# Side-chain swaps in a minibinder against an RCK C-terminal domain-containing protein

The target was an RCK C-terminal domain-containing protein from unclassified Nitrospinota, possibly a single domain of it.

Target sequence: MDSERVTVYTEKFMIIGDVAIIRKGYRKRLSDFLNDKDIQFIPILKAKLSPVDMKRDTTEAEILILNKNEIIMIIPEKGIEI

Starting binder sequence: MDPRAREVARDLAEGYDPEDLEVFAEVLLSYPPERLVYVPYVRPPRTEEERREVRRFAREIAELLREAVEEERRRQ

This is the structural model for those sequences.
Amino acid sequence: MDSERVTVYTEKFMIIGDVAIIRKGYRKRLSDFLNDKDIQFIPILKAKLSPVDMKRDTTEAEILILNKNEIIMIIPEKGIEI
Amino acid sequence: MDPRAREVARDLAEGYDPEDLEVFAEVLLSYPPERLVYVPYVRPPRTEEERREVRRFAREIAELLREAVEEERRRQ
Repeated sequence: MDSERVTVYTEKFMIIGDVAIIRKGYRKRLSDFLNDKDIQFIPILKAKLSPVDMKRDTTEAEILILNKNEIIMIIPEKGIEI
Repeated sequence: MDPRAREVARDLAEGYDPEDLEVFAEVLLSYPPERLVYVPYVRPPRTEEERREVRRFAREIAELLREAVEEERRRQ
């Protein structure tokens, strides 16, 4: 399974976890899969959820299945490759 | 079965290889509800009713994923 570590911001949470990369990974980048209108749900593995209004109350999830509609912003941990 | 579970499972089964689907199903069945977060609950469950609902959704999704894996293996 291919995955990429990301930070995801939703309205109430900052989420750090491994996004499972969808099929045809040879050409699928995170941006391609986020922009695919046929993909609605994103599995995020080994996730840490931090409420945006609470500094130190983190929660861990082994799998979070996130609706793309909840995502405000998503940042790869490795950043932009040059 | 909750139609949201079917929607999630269908989406995942169309996107991922059987090996990945087996991993998702195993995680969904192996962990307590507090370690599983999904569409209707962006946060961990806080009440016993919420825990039961998360457990039920996780079970329903996992069973559908395993059925998809079995169907794919039967074709091979």

All structures and effects described here were computational predictions, and none was confirmed by experiment.

## 1. G15V+Y31H

In the starting binder, the first reference, Gly15 of helix 1 grazed target Ile22 and Arg23, while loop residue Tyr31 rested on target Glu62. In the G15V+Y31H mutant, predicted recognition of the target was poorer than in the reference. No reliable binding geometry emerged, and the effect of branched valine could not be separated from that of the smaller, more polar histidine ring.

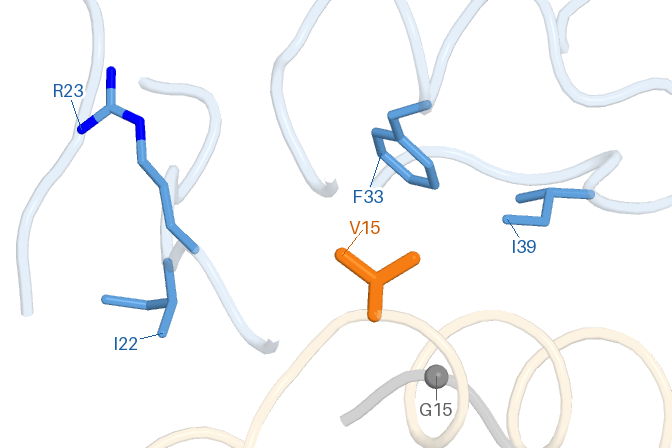
G15V beside target Ile22, Arg23, Phe33 and Ile39, with the old side chain gray, the new one orange and target residues blue. Throughout, dashed lines are the polar contacts of just the one model drawn; a bond that most other predictions lack is treated as absent in the text.

## 2. L36F

Leu36, in a binder loop, made only marginal contact with target Ile63. The predicted effect of L36F on binding was strongly detrimental. The mutant could not be placed with confidence. So slight a contact hardly explained the loss, although a rigid ring might have distorted the loop.

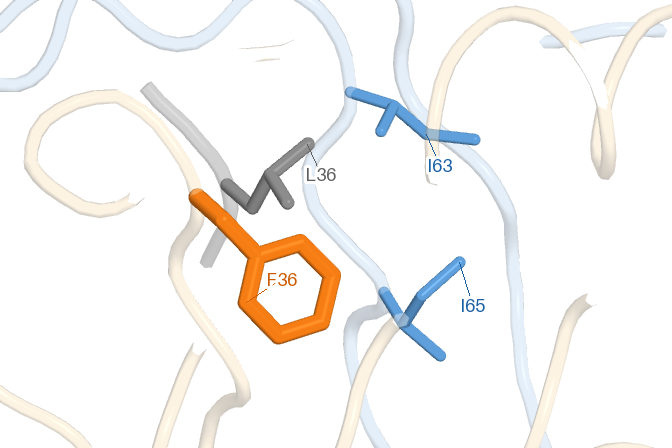
L36F near target Ile63 and Ile65.

## 3. Y16F

Binder Tyr16, in the loop after helix 1, lay against target Ala20, Ile22 and Pro43 and hydrogen-bonded to the Ala20 backbone. The Y16F mutant's affinity was estimated to be lower than that of the reference. Its position on the target was uncertain. Because phenylalanine lacks only the hydroxyl, the hydrogen bond probably mattered.

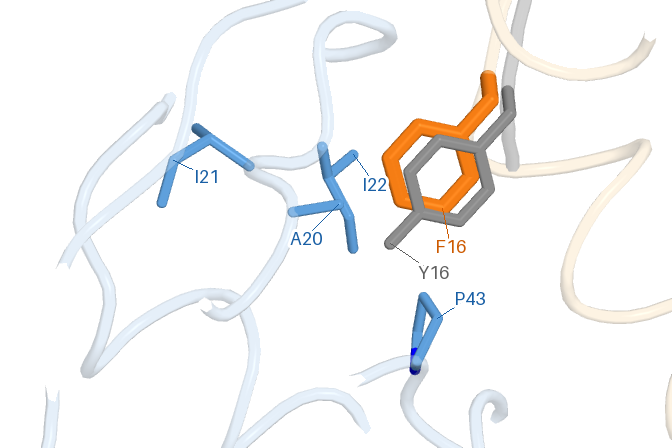
Y16F among target Ala20, Ile21, Ile22 and Pro43.

## 4. Y16A

This swap removed both the hydroxyl of binder Tyr16 and the ring that met target Ala20, Ile22 and Pro43. When Y16A was introduced, the modelled complex was much weaker than the reference, with no dependable pose. The larger penalty than with phenylalanine suggested that the ring contributed packing of its own.

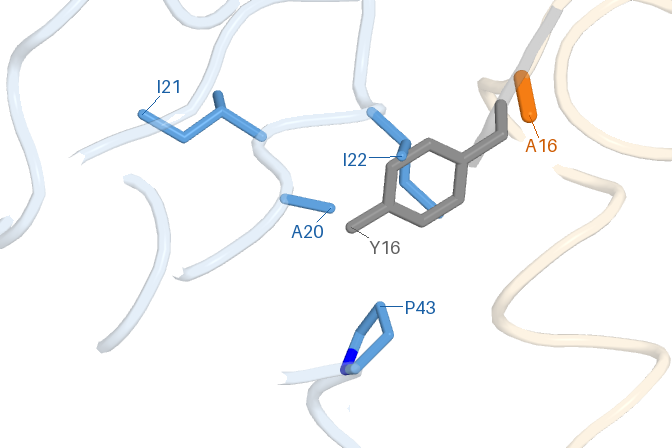
Y16A among target Ala20, Ile21, Ile22 and Pro43.

## 5. E7Q+G15A+F24L+R43K

Binder Phe24, in helix 2, sat among target Met1, Ala20, Pro43 and Ile63. In helix 1, Glu7 touched target Phe41 and Gly15 skimmed target Ile22 and Arg23, while loop residue Arg43 leaned on target Phe13. In the quadruple mutant, predicted recognition was poorer than in the reference. No trustworthy pose resulted. Leucine may have filled the hydrophobic site less well, but no swap was isolated.

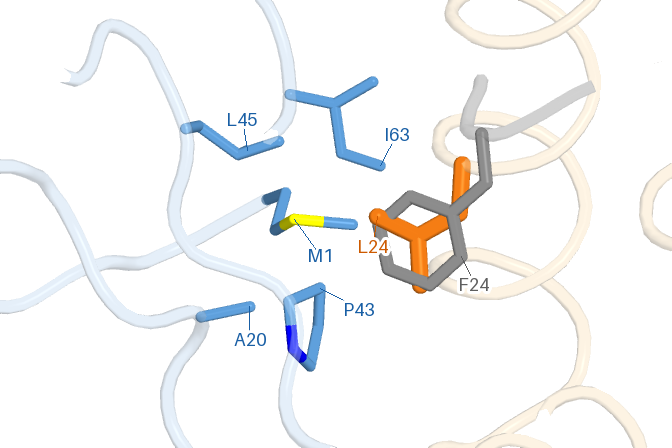
F24L among target Met1, Ala20, Pro43, Leu45 and Ile63.

## 6. G15Y+V23E

Binder Gly15 offered no side chain to nearby target Ile22, and Val23 of helix 2 touched target Met1. The computed effect of G15Y+V23E on binding was favorable, and this mutant became the reference.

Tyr15 now covered target Ile22, Phe33, Asp36 and Ile39 and hydrogen-bonded to Asp36, while Glu23 still met target Met1. Nearby contacts shifted, with binder Glu14 reaching target Ile39 and binder Phe24 exchanging target Ile63 for Leu45. An aromatic ring on a largely hydrophobic patch was the likelier source of the gain, though neither swap was tested alone.

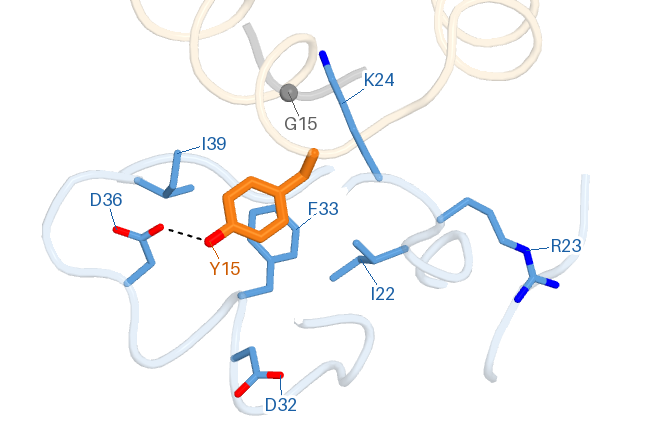
G15Y with target Ile22, Phe33, Asp36 and Ile39.

## 7. D17E+V39P

In the binder's loops, Asp17 brushed target Arg23 and Lys24, while Val39 touched target Phe41, Leu66 and Asn67 and shared a backbone hydrogen bond with target Ile65. The D17E+V39P mutant's affinity was estimated to be lower than that of the reference.

Glu17 lay against both basic residues, and binder Val42 reached target Glu70. Pro39 contacted target Phe41 and Ile65 but, having no amide hydrogen, lost the backbone bond. That exchange may have been unfavorable in this particular sequence.

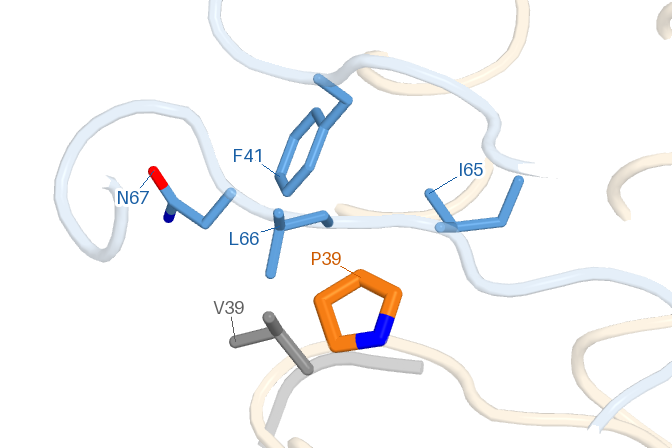
V39P beside target Phe41, Ile65, Leu66 and Asn67.

## 8. D11E+D17E+V27I+Y38L

Binder Asp11, in helix 1, touched target Ile39 and hydrogen-bonded to the backbone of target Gln40 and Phe41. Asp17 lay near target Arg23 and Lys24, Val27 of helix 2 met target Glu62 and Ile63, and loop residue Tyr38 met target Ile65. When the four swaps were introduced, the modelled complex was tighter, and all were carried into the new reference.

Glu11 kept its backbone bonds and added packing against target Gln40 and Phe41; the other swapped residues kept their partners. Binder Glu7 gained a hydrogen bond to target Gln40, Tyr16 reached target Ile21 and Phe24 regained target Ile63, although Tyr15 lost target Phe33 and its bond to Asp36. The longer reach of Glu11 plausibly helped, but the credit belonged to the set.

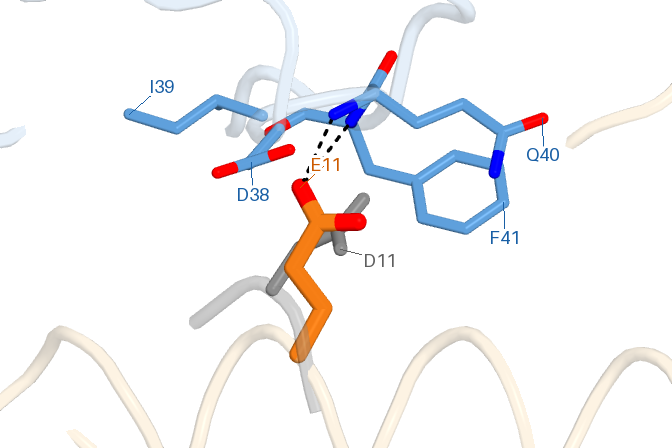
D11E beside target Asp38, Ile39, Gln40 and Phe41.

## 9. A13L+D20E+L28G+R35E

Binder loop residue Arg35 formed salt bridges with target Glu60 and Glu62. The backbone of Ala13 in helix 1 hydrogen-bonded to target Lys24, while in helix 2 Asp20 touched target Met1 and Leu28 grazed target Ile63. In this mutant, predicted recognition was far poorer than in the reference. No convincing complex was obtained. Charge reversal beside two glutamates was a likely cause, though glycine could also have destabilized helix 2.

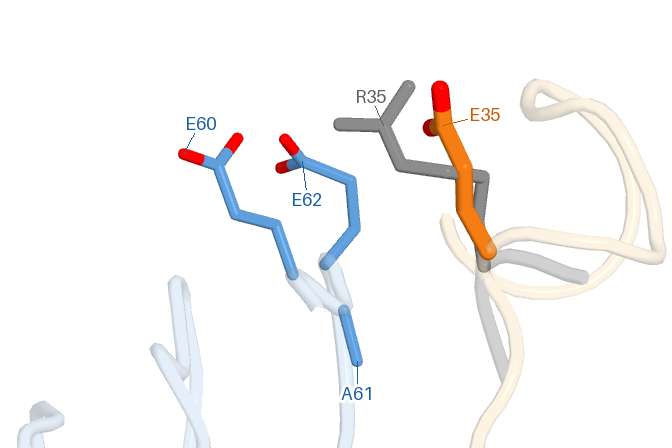
R35E facing target Glu60, Ala61 and Glu62.

## 10. E11K

Binder Glu11 lay along target Ile39, Gln40 and Phe41, bonding to the backbone of the latter two. The predicted effect of E11K on binding was severely detrimental. Lys11 retained only packing against Phe41, and the hydrogen bonds from binder Glu7 to target Gln40 and from binder Val39 to target Ile65 disappeared. The site probably required a hydrogen-bond acceptor, which lysine's ammonium group cannot provide.

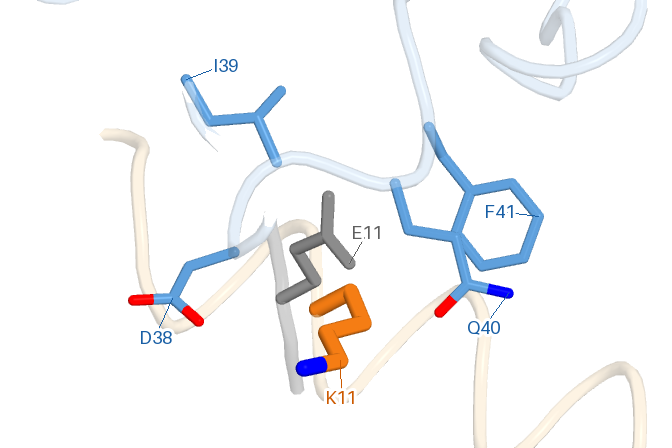
E11K beside target Asp38, Ile39, Gln40 and Phe41.

## 11. Y15W+Y16M+F24Y+Y31G

Four binder aromatics changed together. Tyr15 had touched target Ile22 and Ile39, Tyr16 and Phe24 had shared target Ala20 and Pro43, and Tyr31 had met target Glu62. The mutant's affinity was estimated to be far lower than that of the reference. Its contacts could not be assigned reliably. Losing the ring and hydroxyl of Tyr16 probably contributed, given the earlier single swaps there.

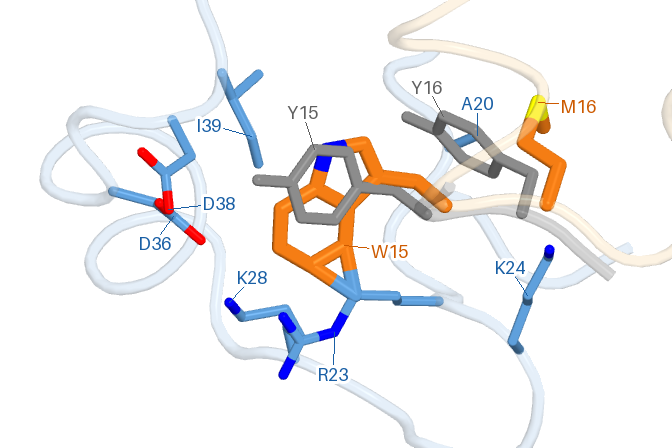
Y15W+Y16M with target Ala20, Arg23, Lys24, Asp36 and Ile39.

## 12. Y31K

The ring of binder Tyr31 rested on target Glu62. When Y31K was introduced, the complex was predicted to be about as tight as the reference, which was retained. Lys31 kept the contact without forming a salt bridge, suggesting that a long aliphatic chain could stand in for the ring.

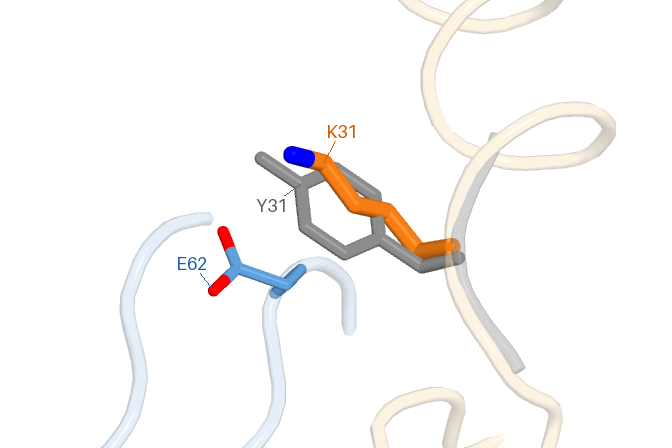
Y31K next to target Glu62.

## 13. V39P

Binder Val39 still touched target Phe41, Leu66 and Asn67 and paired with the backbone of target Ile65. In the V39P mutant, predicted recognition was improved over the reference, and the swap was carried forward.

Pro39 again gave up the backbone bond and lay against target Phe41 and Ile65, while binder Val42 gained contact with target Phe13. Proline may have stiffened the loop in a useful shape. Mutant 7 had also contained Glu17 and Pro39, so the opposite outcome pointed to a dependence on the surrounding sequence, which the proline's own contacts did not explain.

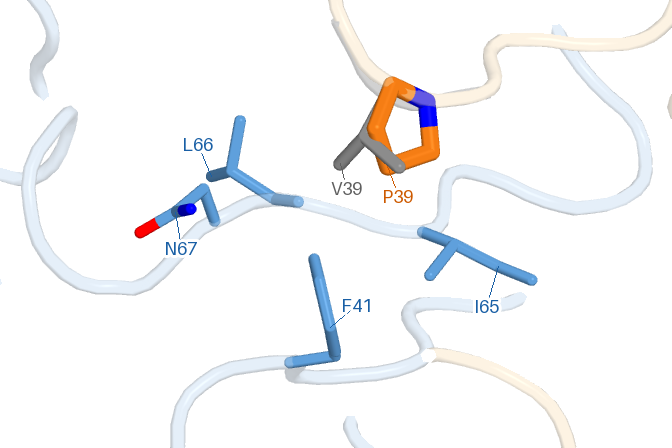
V39P with target Phe41, Ile65, Leu66 and Asn67.

## 14. E11Y+P39I+V42Y+P44R

Binder Glu11 bonded to the backbone of target Gln40 and Phe41. Along the binder loop, Pro39 met target Phe41 and Ile65, Val42 met target Phe13 and Glu70, and Pro44 met target Thr59. The computed effect of the four swaps on binding was highly detrimental.

Tyr11 lost the bond to target Gln40, Ile39 lost target Ile65, and Arg44 scarcely reached target Thr59. The salt bridge from binder Arg35 to target Glu60 also vanished. Tyr42 added contacts with target Leu64 and Leu66, which apparently did not compensate.

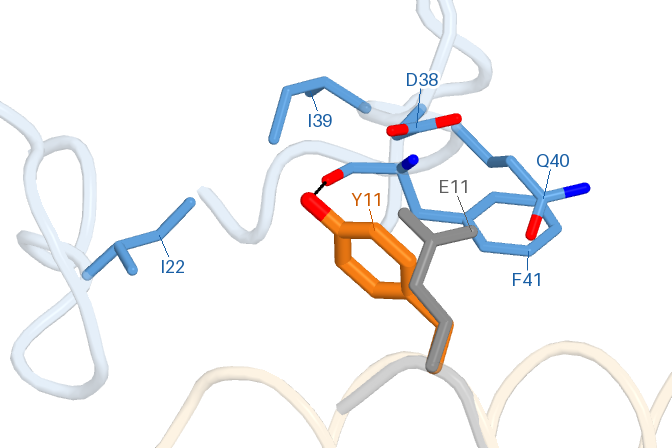
E11Y with target Ile22, Asp38, Ile39, Gln40 and Phe41.

## 15. E11D+E14K+L28V+V42A

Binder Glu11 engaged target Ile39 through Phe41, and Val42 touched target Phe13 and Glu70. Glu14 of helix 1 only brushed target Lys24, as Leu28 did target Ile63. The mutant's affinity was estimated to be close to that of the reference, and the swaps were not kept.

Asp11 preserved the backbone bonds, Lys14 formed salt bridges with target Asp36 and Asp38, and binder Tyr15 recovered target Phe33 and Asp36. Val28 remained peripheral, and Ala42 made little contact. Gains and losses may have cancelled.

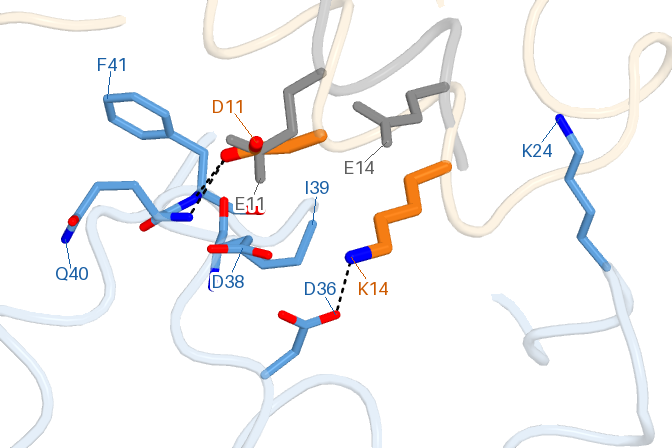
E11D+E14K with target Lys24, Asp36, Asp38, Ile39, Gln40 and Phe41.

## 16. E11R

The carboxylate of binder Glu11 accepted hydrogen bonds from the backbone of target Gln40 and Phe41. When E11R was introduced, the modelled complex was weaker than the reference. Arg11 touched only Phe41, and binder Glu7 lost both target residues, although binder Tyr15 gained target Asp38. As with lysine, replacing an acceptor with a positively charged donor was the likely cause.

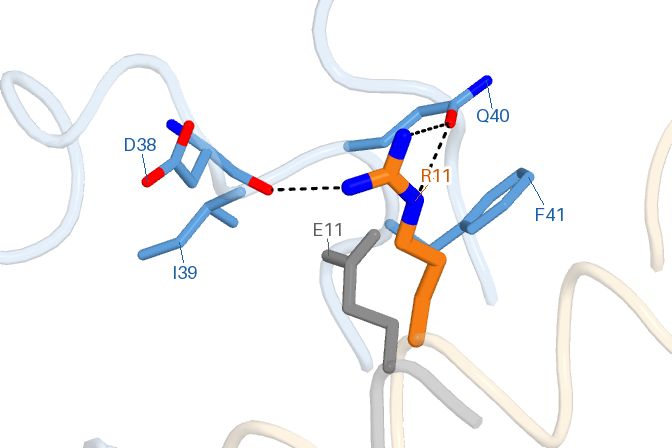
E11R beside target Asp38, Ile39, Gln40 and Phe41.

## 17. E14R+E60Q

Binder Glu14 lay just within reach of target Lys24, and the binder's own Glu60, in helix 3, had no persistent target contact. In the E14R+E60Q mutant, predicted recognition roughly equalled that of the reference, which stood. Arg14 merely skimmed target Lys24 and Asp38, Gln60 found no steady partner, and binder Glu7 lost its bond to target Gln40. Both new side chains were probably too peripheral to matter.

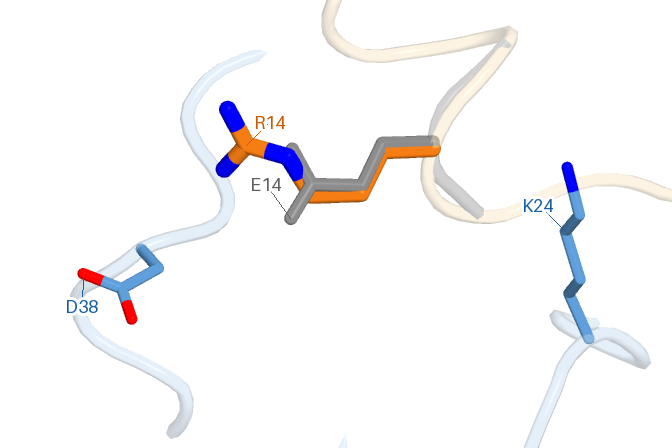
E14R near target Lys24 and Asp38.

## 18. E14R

Here binder Glu14, with its glancing contact to target Lys24, was swapped alone. The predicted effect of E14R on binding was essentially neutral, leaving the reference unchanged. Arg14 made the same faint contact, suggesting that charge mattered little without a close partner.

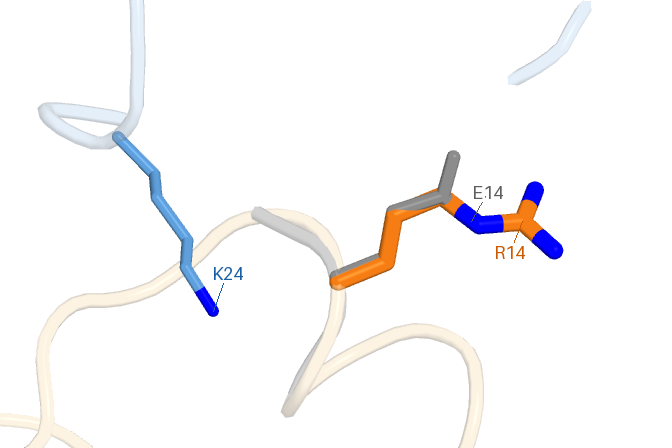
E14R near target Lys24.

## The resulting binder and the target's preferences

The best design was mutant 13, which carried D11E+G15Y+D17E+V23E+V27I+Y38L+V39P. Its interface was modelled with confidence, and it was predicted to bind far better than the starting binder.

Final binder sequence: MDPRAREVARELAEYYEPEDLEEFAEILLSYPPERLVLPPYVRPPRTEEERREVRRFAREIAELLREAVEEERRRQ

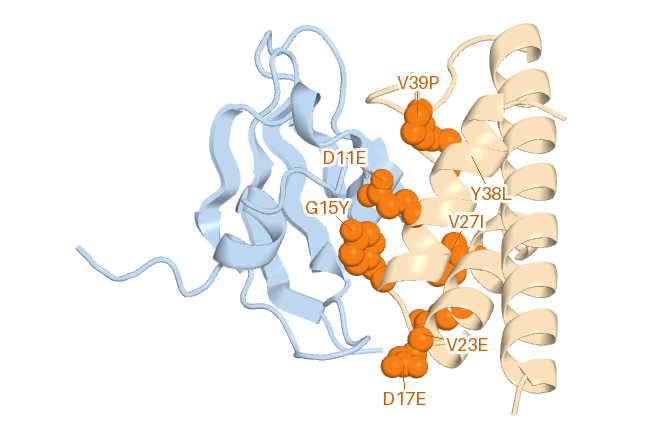
The whole final complex, with the target pale blue, the binder pale orange and side chains that differ from the start as orange spheres.

The predictions most clearly favored a carboxylate at binder position 11, accepting hydrogen bonds from the backbone of target Gln40 and Phe41, and tyrosine at 16, supplying both ring and hydroxyl at target Ala20. Evidence from combined swaps also favored Tyr15 over target Ile22 and Ile39, Phe24 in the hydrophobic site around target Pro43, and positive Arg35 opposite target Glu60 and Glu62. In the adjoining binder loop, Val37 paired with the backbone of target Ile63 and Ile65, and proline was preferred at 39, though only once D11E+V27I+Y38L were present.

Binder position 14 tolerated arginine, and position 31 tolerated lysine. The predictions argued against basic residues at 11, trimming Tyr16, phenylalanine at 36 and, less directly, an acidic residue at 35.